The target is a tail assembly chaperone protein from an uncultured Caudovirales phage, or possibly one domain of it. Its site combines a helical face, the loop leading into it and a neighboring patch of strand.

The target's sequence: MAIVYLEDGRLADQFVMGSEPYVLSDSLVMQPEDYALLTPEAIAAMKQARYDNWYAFITAPRPDPLPEDVSAGLPSEESSVVEV

The starting binder, a nanobody: QVQLVESGGGLVQPGGSLRLSCVASGFTSGFYSDNWFRQAPGKEREFVAGVLRVGSITYYADSVKGRFTVSRDDAKNTVYLQMNSLKPEDTGVYYCKRVDFDSGTSLWGQGTQVTVSS

In silico complex, binder last:
Amino acid sequence: MAIVYLEDGRLADQFVMGSEPYVLSDSLVMQPEDYALLTPEAIAAMKQARYDNWYAFITAPRPDPLPEDVSAGLPSEESSVVEV
Amino acid sequence: QVQLVESGGGLVQPGGSLRLSCVASGFTSGFYSDNWFRQAPGKEREFVAGVLRVGSITYYADSVKGRFTVSRDDAKNTVYLQMNSLKPEDTGVYYCKRVDFDSGTSLWGQGTQVTVSS
Repeated sequence: MAIVYLEDGRLADQFVMGSEPYVLSDSLVMQPEDYALLTPEAIAAMKQARYDNWYAFITAPRPDPLPEDVSAGLPSEESSVVEV
Repeated sequence: QVQLVESGGGLVQPGGSLRLSCVASGFTSGFYSDNWFRQAPGKEREFVAGVLRVGSITYYADSVKGRFTVSRDDAKNTVYLQMNSLKPEDTGVYYCKRVDFDSGTSLWGQGTQVTVSS
């Protein structure tokens, strides 16, 4: 676990989860005062949920290809569509 | 954008119960928590209770453990705060706050008044 403060004052809790070939490197991002309210169990649960969502996304069967102009996103944080 | 609206506040005697609701509307990411805060006159807002969207994991301020229960109803996009064994010290405006763990942003509701008095 590596806590980093962003330039705008938000906290990033950086984590690595899983084992090869399914390893996720990701962050939970929030205000420091919101982070301070979370229990260790809540933090662990959020990280596990982020991993599970990512794992499901990358292992899902895909009958159709993704649109060619989409910046395929990280599993849970943004839609793969920005505009276009 | 997400809007949060609290309701269910009122006047109640010590030892009584109330249930607060916070209804969310609009789009959110899939990773967030909903939290209850309260503010008494002349004091800073203080945390009361929170619940993660994922797993419905709850966490509480020590002052309310065993008396308050936070819960969620995803079908109604609503979070509840069941307040039992109310004390005069619980008096204040209760706010809900949604914290989005993808963007790191949060939104506040406008609050609902709870008054515990004989």

Numbering runs sequentially along each chain, not by an antibody scheme. The target's helical face runs from D34 to N53, with L38 and T39 in a loop, while R10 and S27 through M30 lie in strands. None of these binders has been made or tested, and every structure and binding effect is computed.

## F31D and F101Y

True or false: the binder substitutions F31D in CDR1 and F101Y in CDR3 would favor binding. False; predicted binding falls below that of the start. F31 lies against the target's A49, R50 and N53, whereas aspartate keeps only a salt bridge to R50. Y101 preserves the backbone hydrogen bond to the target's V29 and the packing on M30 and M46. The lost aromatic surface at 31 is the likelier cost, though the two changes are not separated.

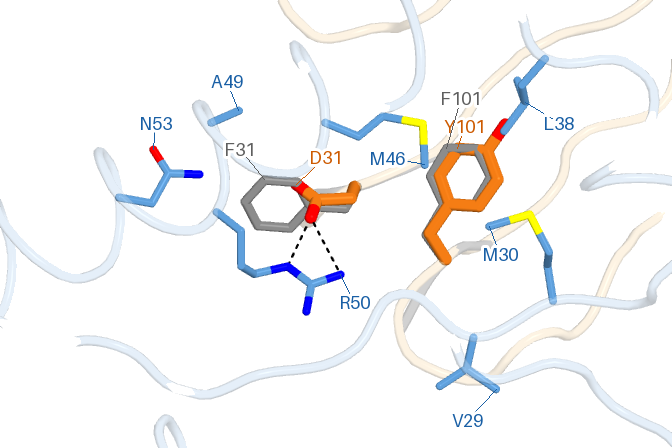
F31D and F101Y near the target's M30, M46 and R50, with old side chains gray, new ones orange and target residues blue. These views use one predicted model apiece and draw its polar contacts as dashes; the text follows the consensus of the predictions, so the two can differ.

## K97N and G104W

Do K97N and G104W, both in CDR3, improve the fit? No, predicted binding worsens sharply, and the complex cannot be modelled reliably. Asparagine lacks the charge for K97's salt bridge to the target's D34. Tryptophan adds bulk where G104 hydrogen-bonds to the backbone of the target's V29. Either could be responsible.

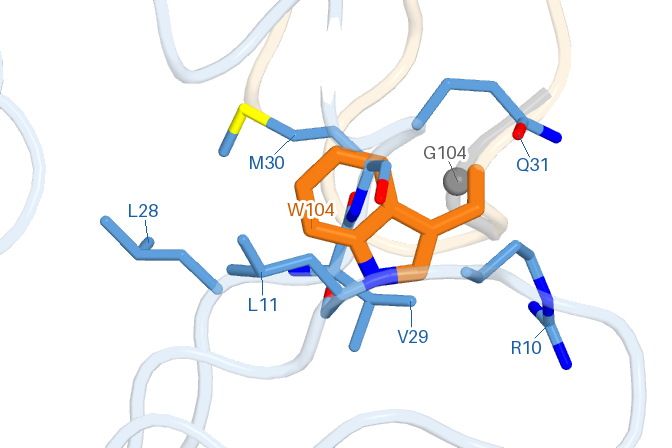
G104W, laid onto the earlier design's pose, near the target's R10, V29 and M30.

## V54S

Would V54S, in CDR2, bind more weakly or more strongly than the best design so far? Probably neither; the predictions are roughly equal. V54 rests on the target's A49, and serine makes no lasting contact. Meanwhile, the binder's F101 gains a backbone hydrogen bond to the target's R50. The valine contact seems dispensable, but the starting design stays.

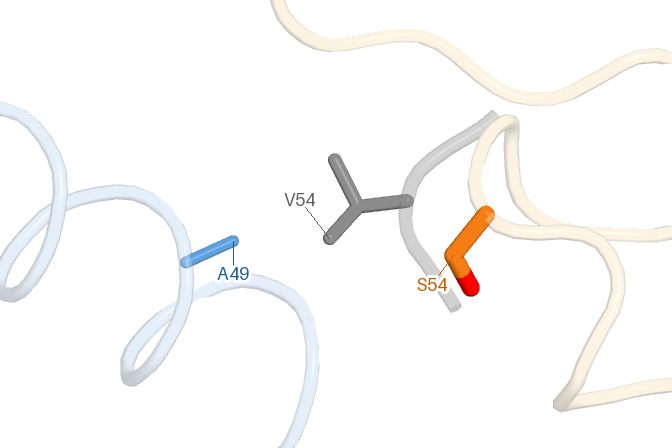
V54S beside the target's A49.

## L52F and Y59H

Should we prioritize a candidate with L52F and Y59H in CDR2? No; predicted binding falls steeply, and its placement is uncertain. L52 nestles against the target's A42 and M46, while Y59 covers L38. A rigid ring may not fit the leucine's space, and histidine offers less nonpolar surface than tyrosine. We cannot apportion the loss.

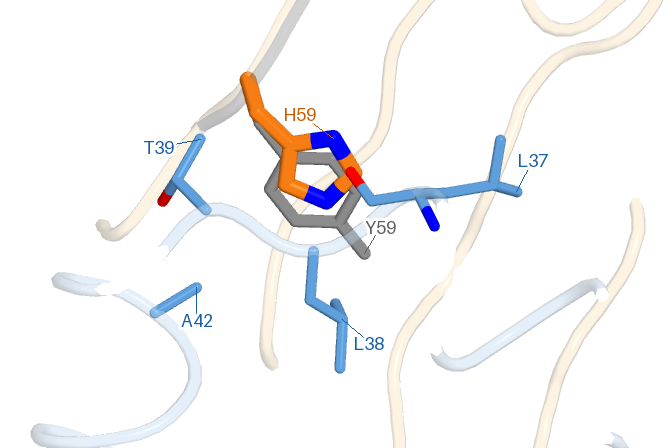
Y59H, overlaid on the earlier design's pose, near the target's L37, L38 and T39.

## F31E and K97N

True or false: F31E with K97N would favor binding. False; the pair is predicted to disfavor it, and no dependable binding geometry emerges. The binder gives up both its ring against the target's A49, R50 and N53 and its charge opposite D34. Glutamate could in principle pair with R50, but nothing here shows that it does.

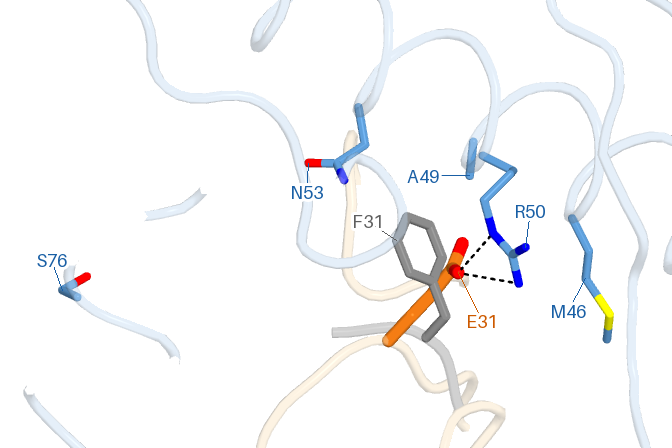
F31E near the target's A49, R50 and N53.

## G30N and F101V

Do G30N in CDR1 and F101V improve complementarity? Yes, predicted binding improves. Binder position 30 makes no stable contact before or after. V101 retains the contacts with the target's V29, M30 and M46, and adds packing on L28 and a backbone hydrogen bond to R50. A compact side chain may let the loop settle closer, although an indirect contribution from N30 remains possible. Both substitutions carry forward.

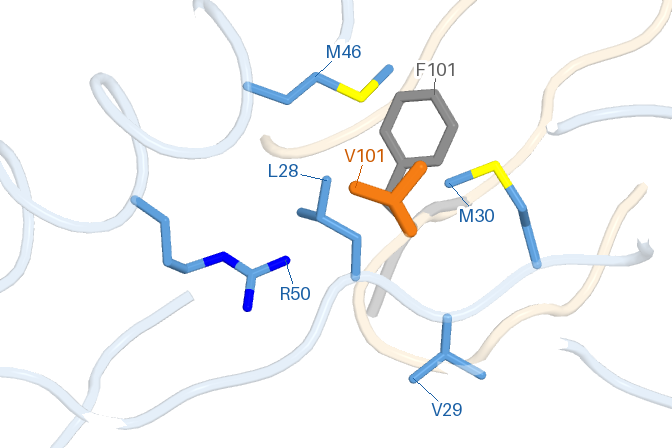
F101V among the target's L28, V29, M30, M46 and R50.

## S29A and L52S

Would S29A in CDR1, together with L52S, bind more weakly or more strongly than the new best design? Much more weakly, the prediction says, with no clear docking position. The binder's S29 has no regular contact to lose. Suspicion therefore falls on L52S, which leaves a small polar group facing the target's nonpolar A42 and M46.

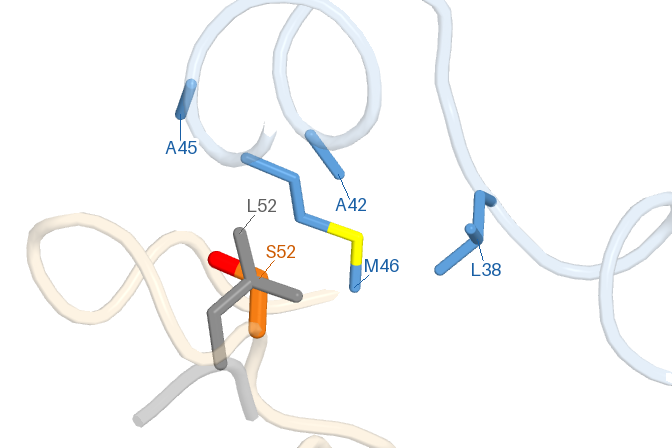
L52S, placed on the earlier design's pose, facing the target's A42 and M46.

## L52W and K97R

Is L52W with K97R worth prioritizing? No; expected binding drops a long way, and the model cannot place the binder with confidence. Arginine keeps the positive charge that pairs with the target's D34, though in a different shape. Tryptophan brings a double ring to the leucine's spot on A42 and M46. This pair alone cannot tell us which matters.

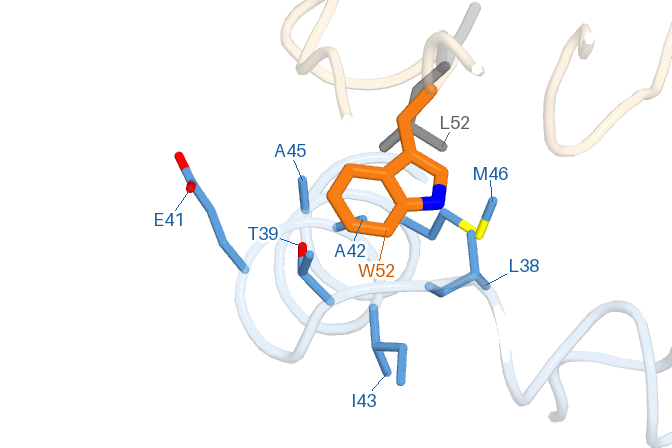
L52W, superimposed on the earlier design's pose, near the target's A42, I43 and M46.

## L52W alone

True or false: with K97 retained, L52W would favor binding. False; predicted binding is again far worse, and the pose remains unresolved. Tryptophan is thus sufficient for a large loss, which leaves K97R unjudged. Alongside the phenylalanine and serine candidates, this suggests that the target's A42 and M46 need a nonpolar partner of moderate size.

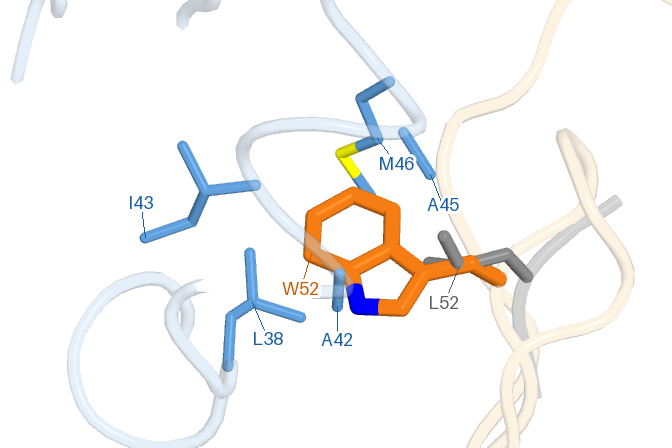
L52W alone, laid onto the earlier design's pose, by the target's A42, A45 and M46.

## G104E

Does G104E improve the interface? No, predicted binding worsens greatly, and no trustworthy arrangement is found. The target's R10 is nearby, so an acid might seem attractive. But G104 bonds backbone to backbone with the target's V29, and that close approach may require glycine's lack of a side chain or its unusual flexibility.

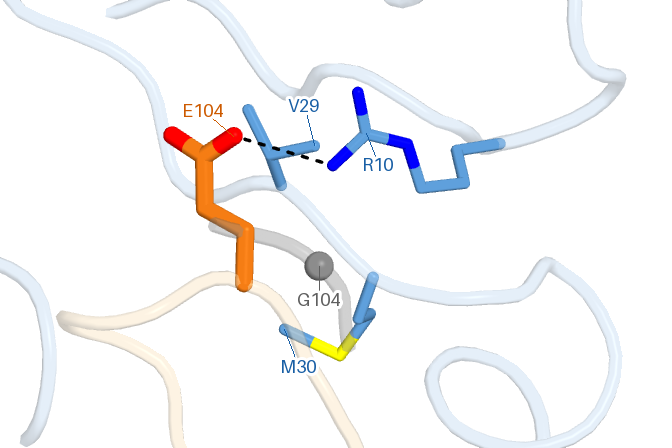
G104E near the target's R10, V29 and M30.

## S103M

Would S103M, in CDR3, bind more weakly or more strongly than the best design so far? More strongly, according to the prediction. Serine and methionine make the same backbone hydrogen bond to the target's R10, so the contacts do not explain the gain. M103 carries forward alongside N30 and V101.

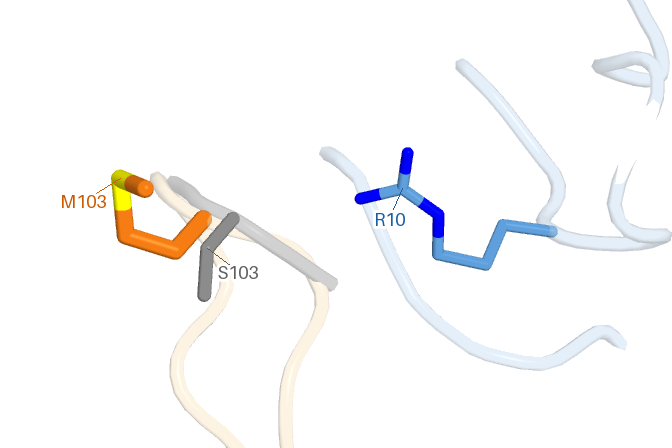
S103M beside the target's R10.

## F31Y and I57P

Should we put F31Y with the CDR2 substitution I57P ahead of that design? No; predicted binding falls substantially. Y31 keeps the target's R50 and hydrogen-bonds to N53, but leaves A49. Proline loses I57's packing on the target's E41 and A42.

The whole binder also shifts: its framework F47 moves from the target's L37 to T39, L52 slides from A42 to A45, V54 leaves A49, and V101 picks up L28. Proline may distort CDR2, but the added hydroxyl could also contribute.

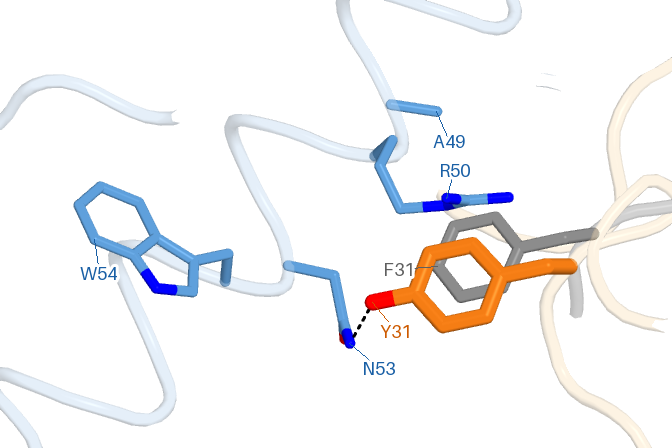
F31Y near the target's A49, R50 and N53.

## V54W and V99K

True or false: V54W with V99K in CDR3 would favor binding. False; the predicted loss is large, with no convincing model of the complex. V54 sits against the target's A49, where tryptophan may be too bulky. V99 packs on the target's D34, and although lysine could complement that acid, the binder's K97 already does so. Neither effect is isolated.

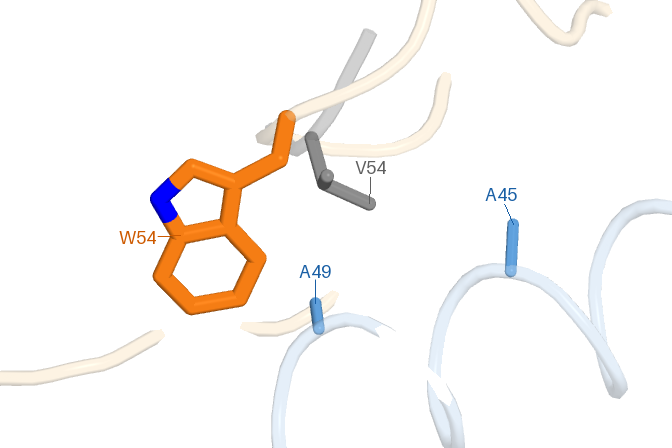
V54W, overlaid on the earlier design's pose, near the target's A45 and A49.

## G104R

Does G104R make a better match to the target? No, predicted binding is much poorer, and the binder's position is in doubt. Acidic and basic replacements have now each done badly alone, and tryptophan has done so in a pair. The likely common problem is having a side chain where the binder's backbone meets the target's V29.

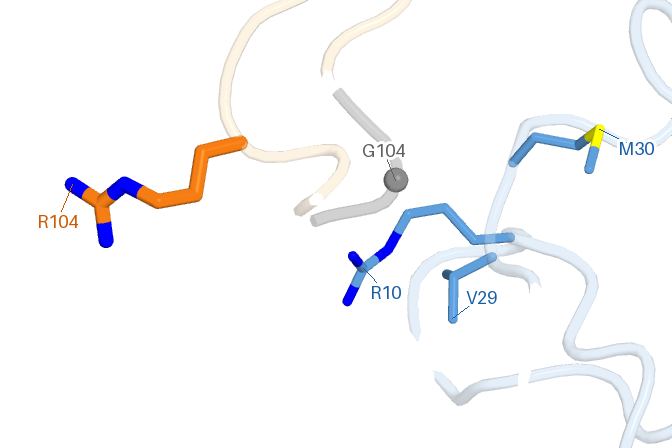
G104R, set on the earlier design's pose, near the target's R10, V29 and M30.

## L52I and V54A

Would L52I with V54A bind more weakly or more strongly than the best design so far? Far more strongly, by prediction. I52 keeps the packing on the target's A42 and M46, while A54 only grazes A45 and A49. Isoleucine's earlier branch and alanine's smaller size may seat CDR2 better on the helix, but the contacts alone do not account for so large a gain. Both carry forward, with the credit undivided.

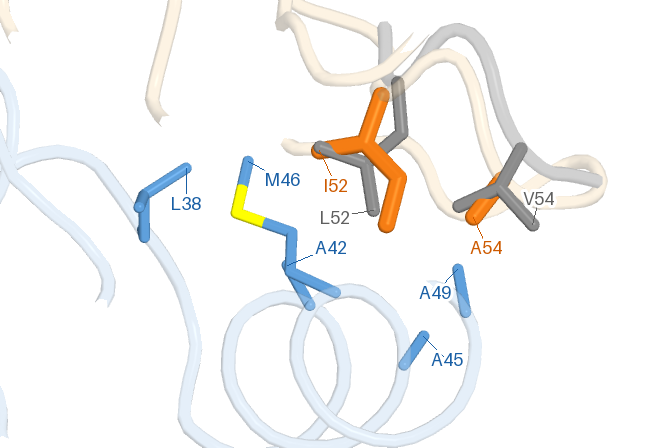
L52I and V54A facing the target's A42, A45, M46 and A49.

## D102E and M103R

Do D102E and M103R, in CDR3, deserve priority? Not particularly; predicted binding is about unchanged. E102 still leans on the target's R50 but loses aspartate's salt bridge, and R103 keeps the backbone hydrogen bond to R10. The binder's framework F37 gains contact with the target's L37. These changes may be minor or may cancel, and we keep D102 and M103.

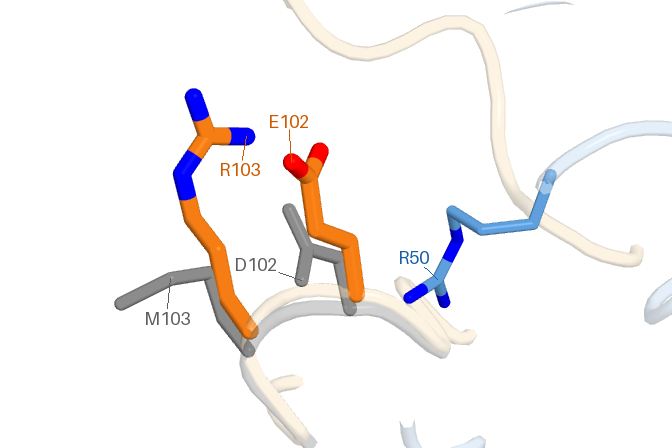
D102E and M103R, with the target's R50.

## I57L and Y59F

True or false: I57L with Y59F would favor binding. False; predicted binding declines. L57 still touches the target's E41 but loses A42, while F59 covers L37 and L38 just as tyrosine does. The visible loss points to isoleucine's shape, though the missing tyrosine hydroxyl may matter too.

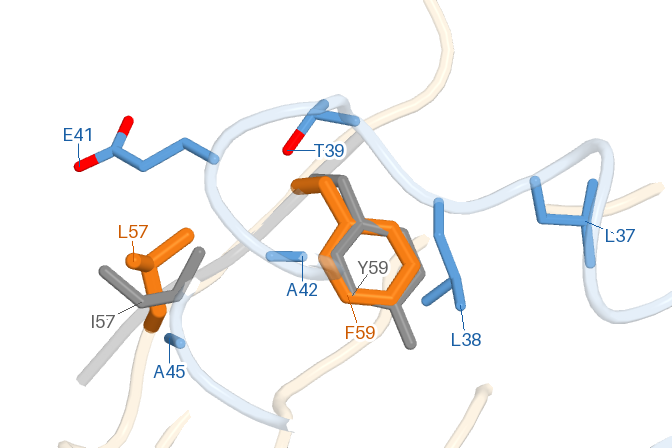
I57L and Y59F near the target's L37, L38, E41 and A42.

## F31M

Does F31M improve complementarity? No, predicted binding worsens considerably. Methionine packs on the target's M46 and A49, abandoning R50 and N53. The binder also loses V101's hydrogen bond to R50 and D102's packing against it. Phenylalanine may therefore hold that arginine in place for CDR3, something a flexible nonpolar chain does not reproduce.

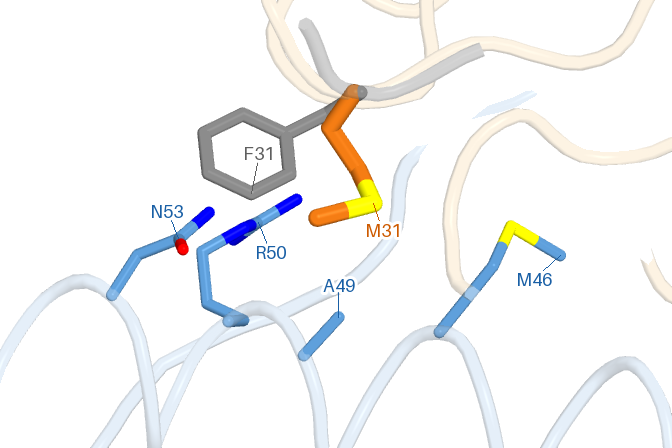
F31M among the target's M46, A49, R50 and N53.

## What the target favors

The best design overall carries G30N, L52I, V54A, F101V and S103M. It is predicted to bind far better than the start, with a confidently modelled interface.

Its sequence: QVQLVESGGGLVQPGGSLRLSCVASGFTSNFYSDNWFRQAPGKEREFVAGVIRAGSITYYADSVKGRFTVSRDDAKNTVYLQMNSLKPEDTGVYYCKRVDVDMGTSLWGQGTQVTVSS

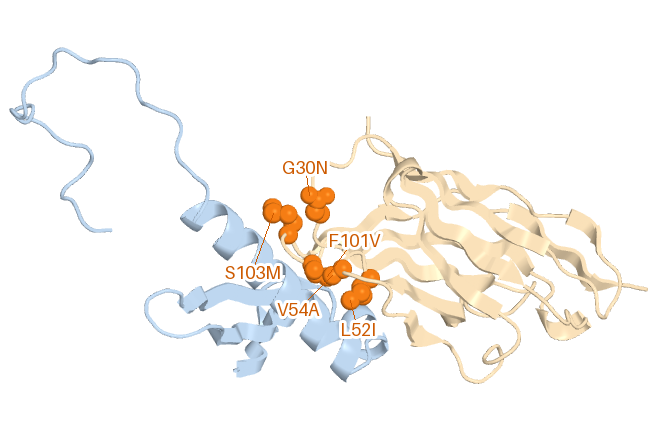
The final complex, with the target pale blue, the binder pale orange and side chains that differ from the start as orange spheres.

Along the target's helical face, the predictions favor closely fitted nonpolar side chains. They prefer phenylalanine at binder position 31 against A49, R50 and N53, and a medium, branched aliphatic residue at 52 against A42 and M46, best seen as isoleucine paired with a small residue at 54. The binder's I57 covers the target's E41 and A42, while Y59 and F47 cover the region of L37 and L38.

At the target's strand, the predictions favor backbone hydrogen bonds, from the binder's V101 and G104 to V29 and from M103 to R10. V101 also packs against the target's M30 and M46. Salt bridges join the binder's K97 to the target's D34, where V99 also packs, and D102 to R50, although neither bridge is tested alone.

The clearest things to avoid, by these predictions, are a side chain at 104, tryptophan at 52 and methionine at 31. Paired substitutions also caution against other replacements of F31, phenylalanine or serine at 52, proline or leucine at 57, bulk at 54 and removing the charge at 97.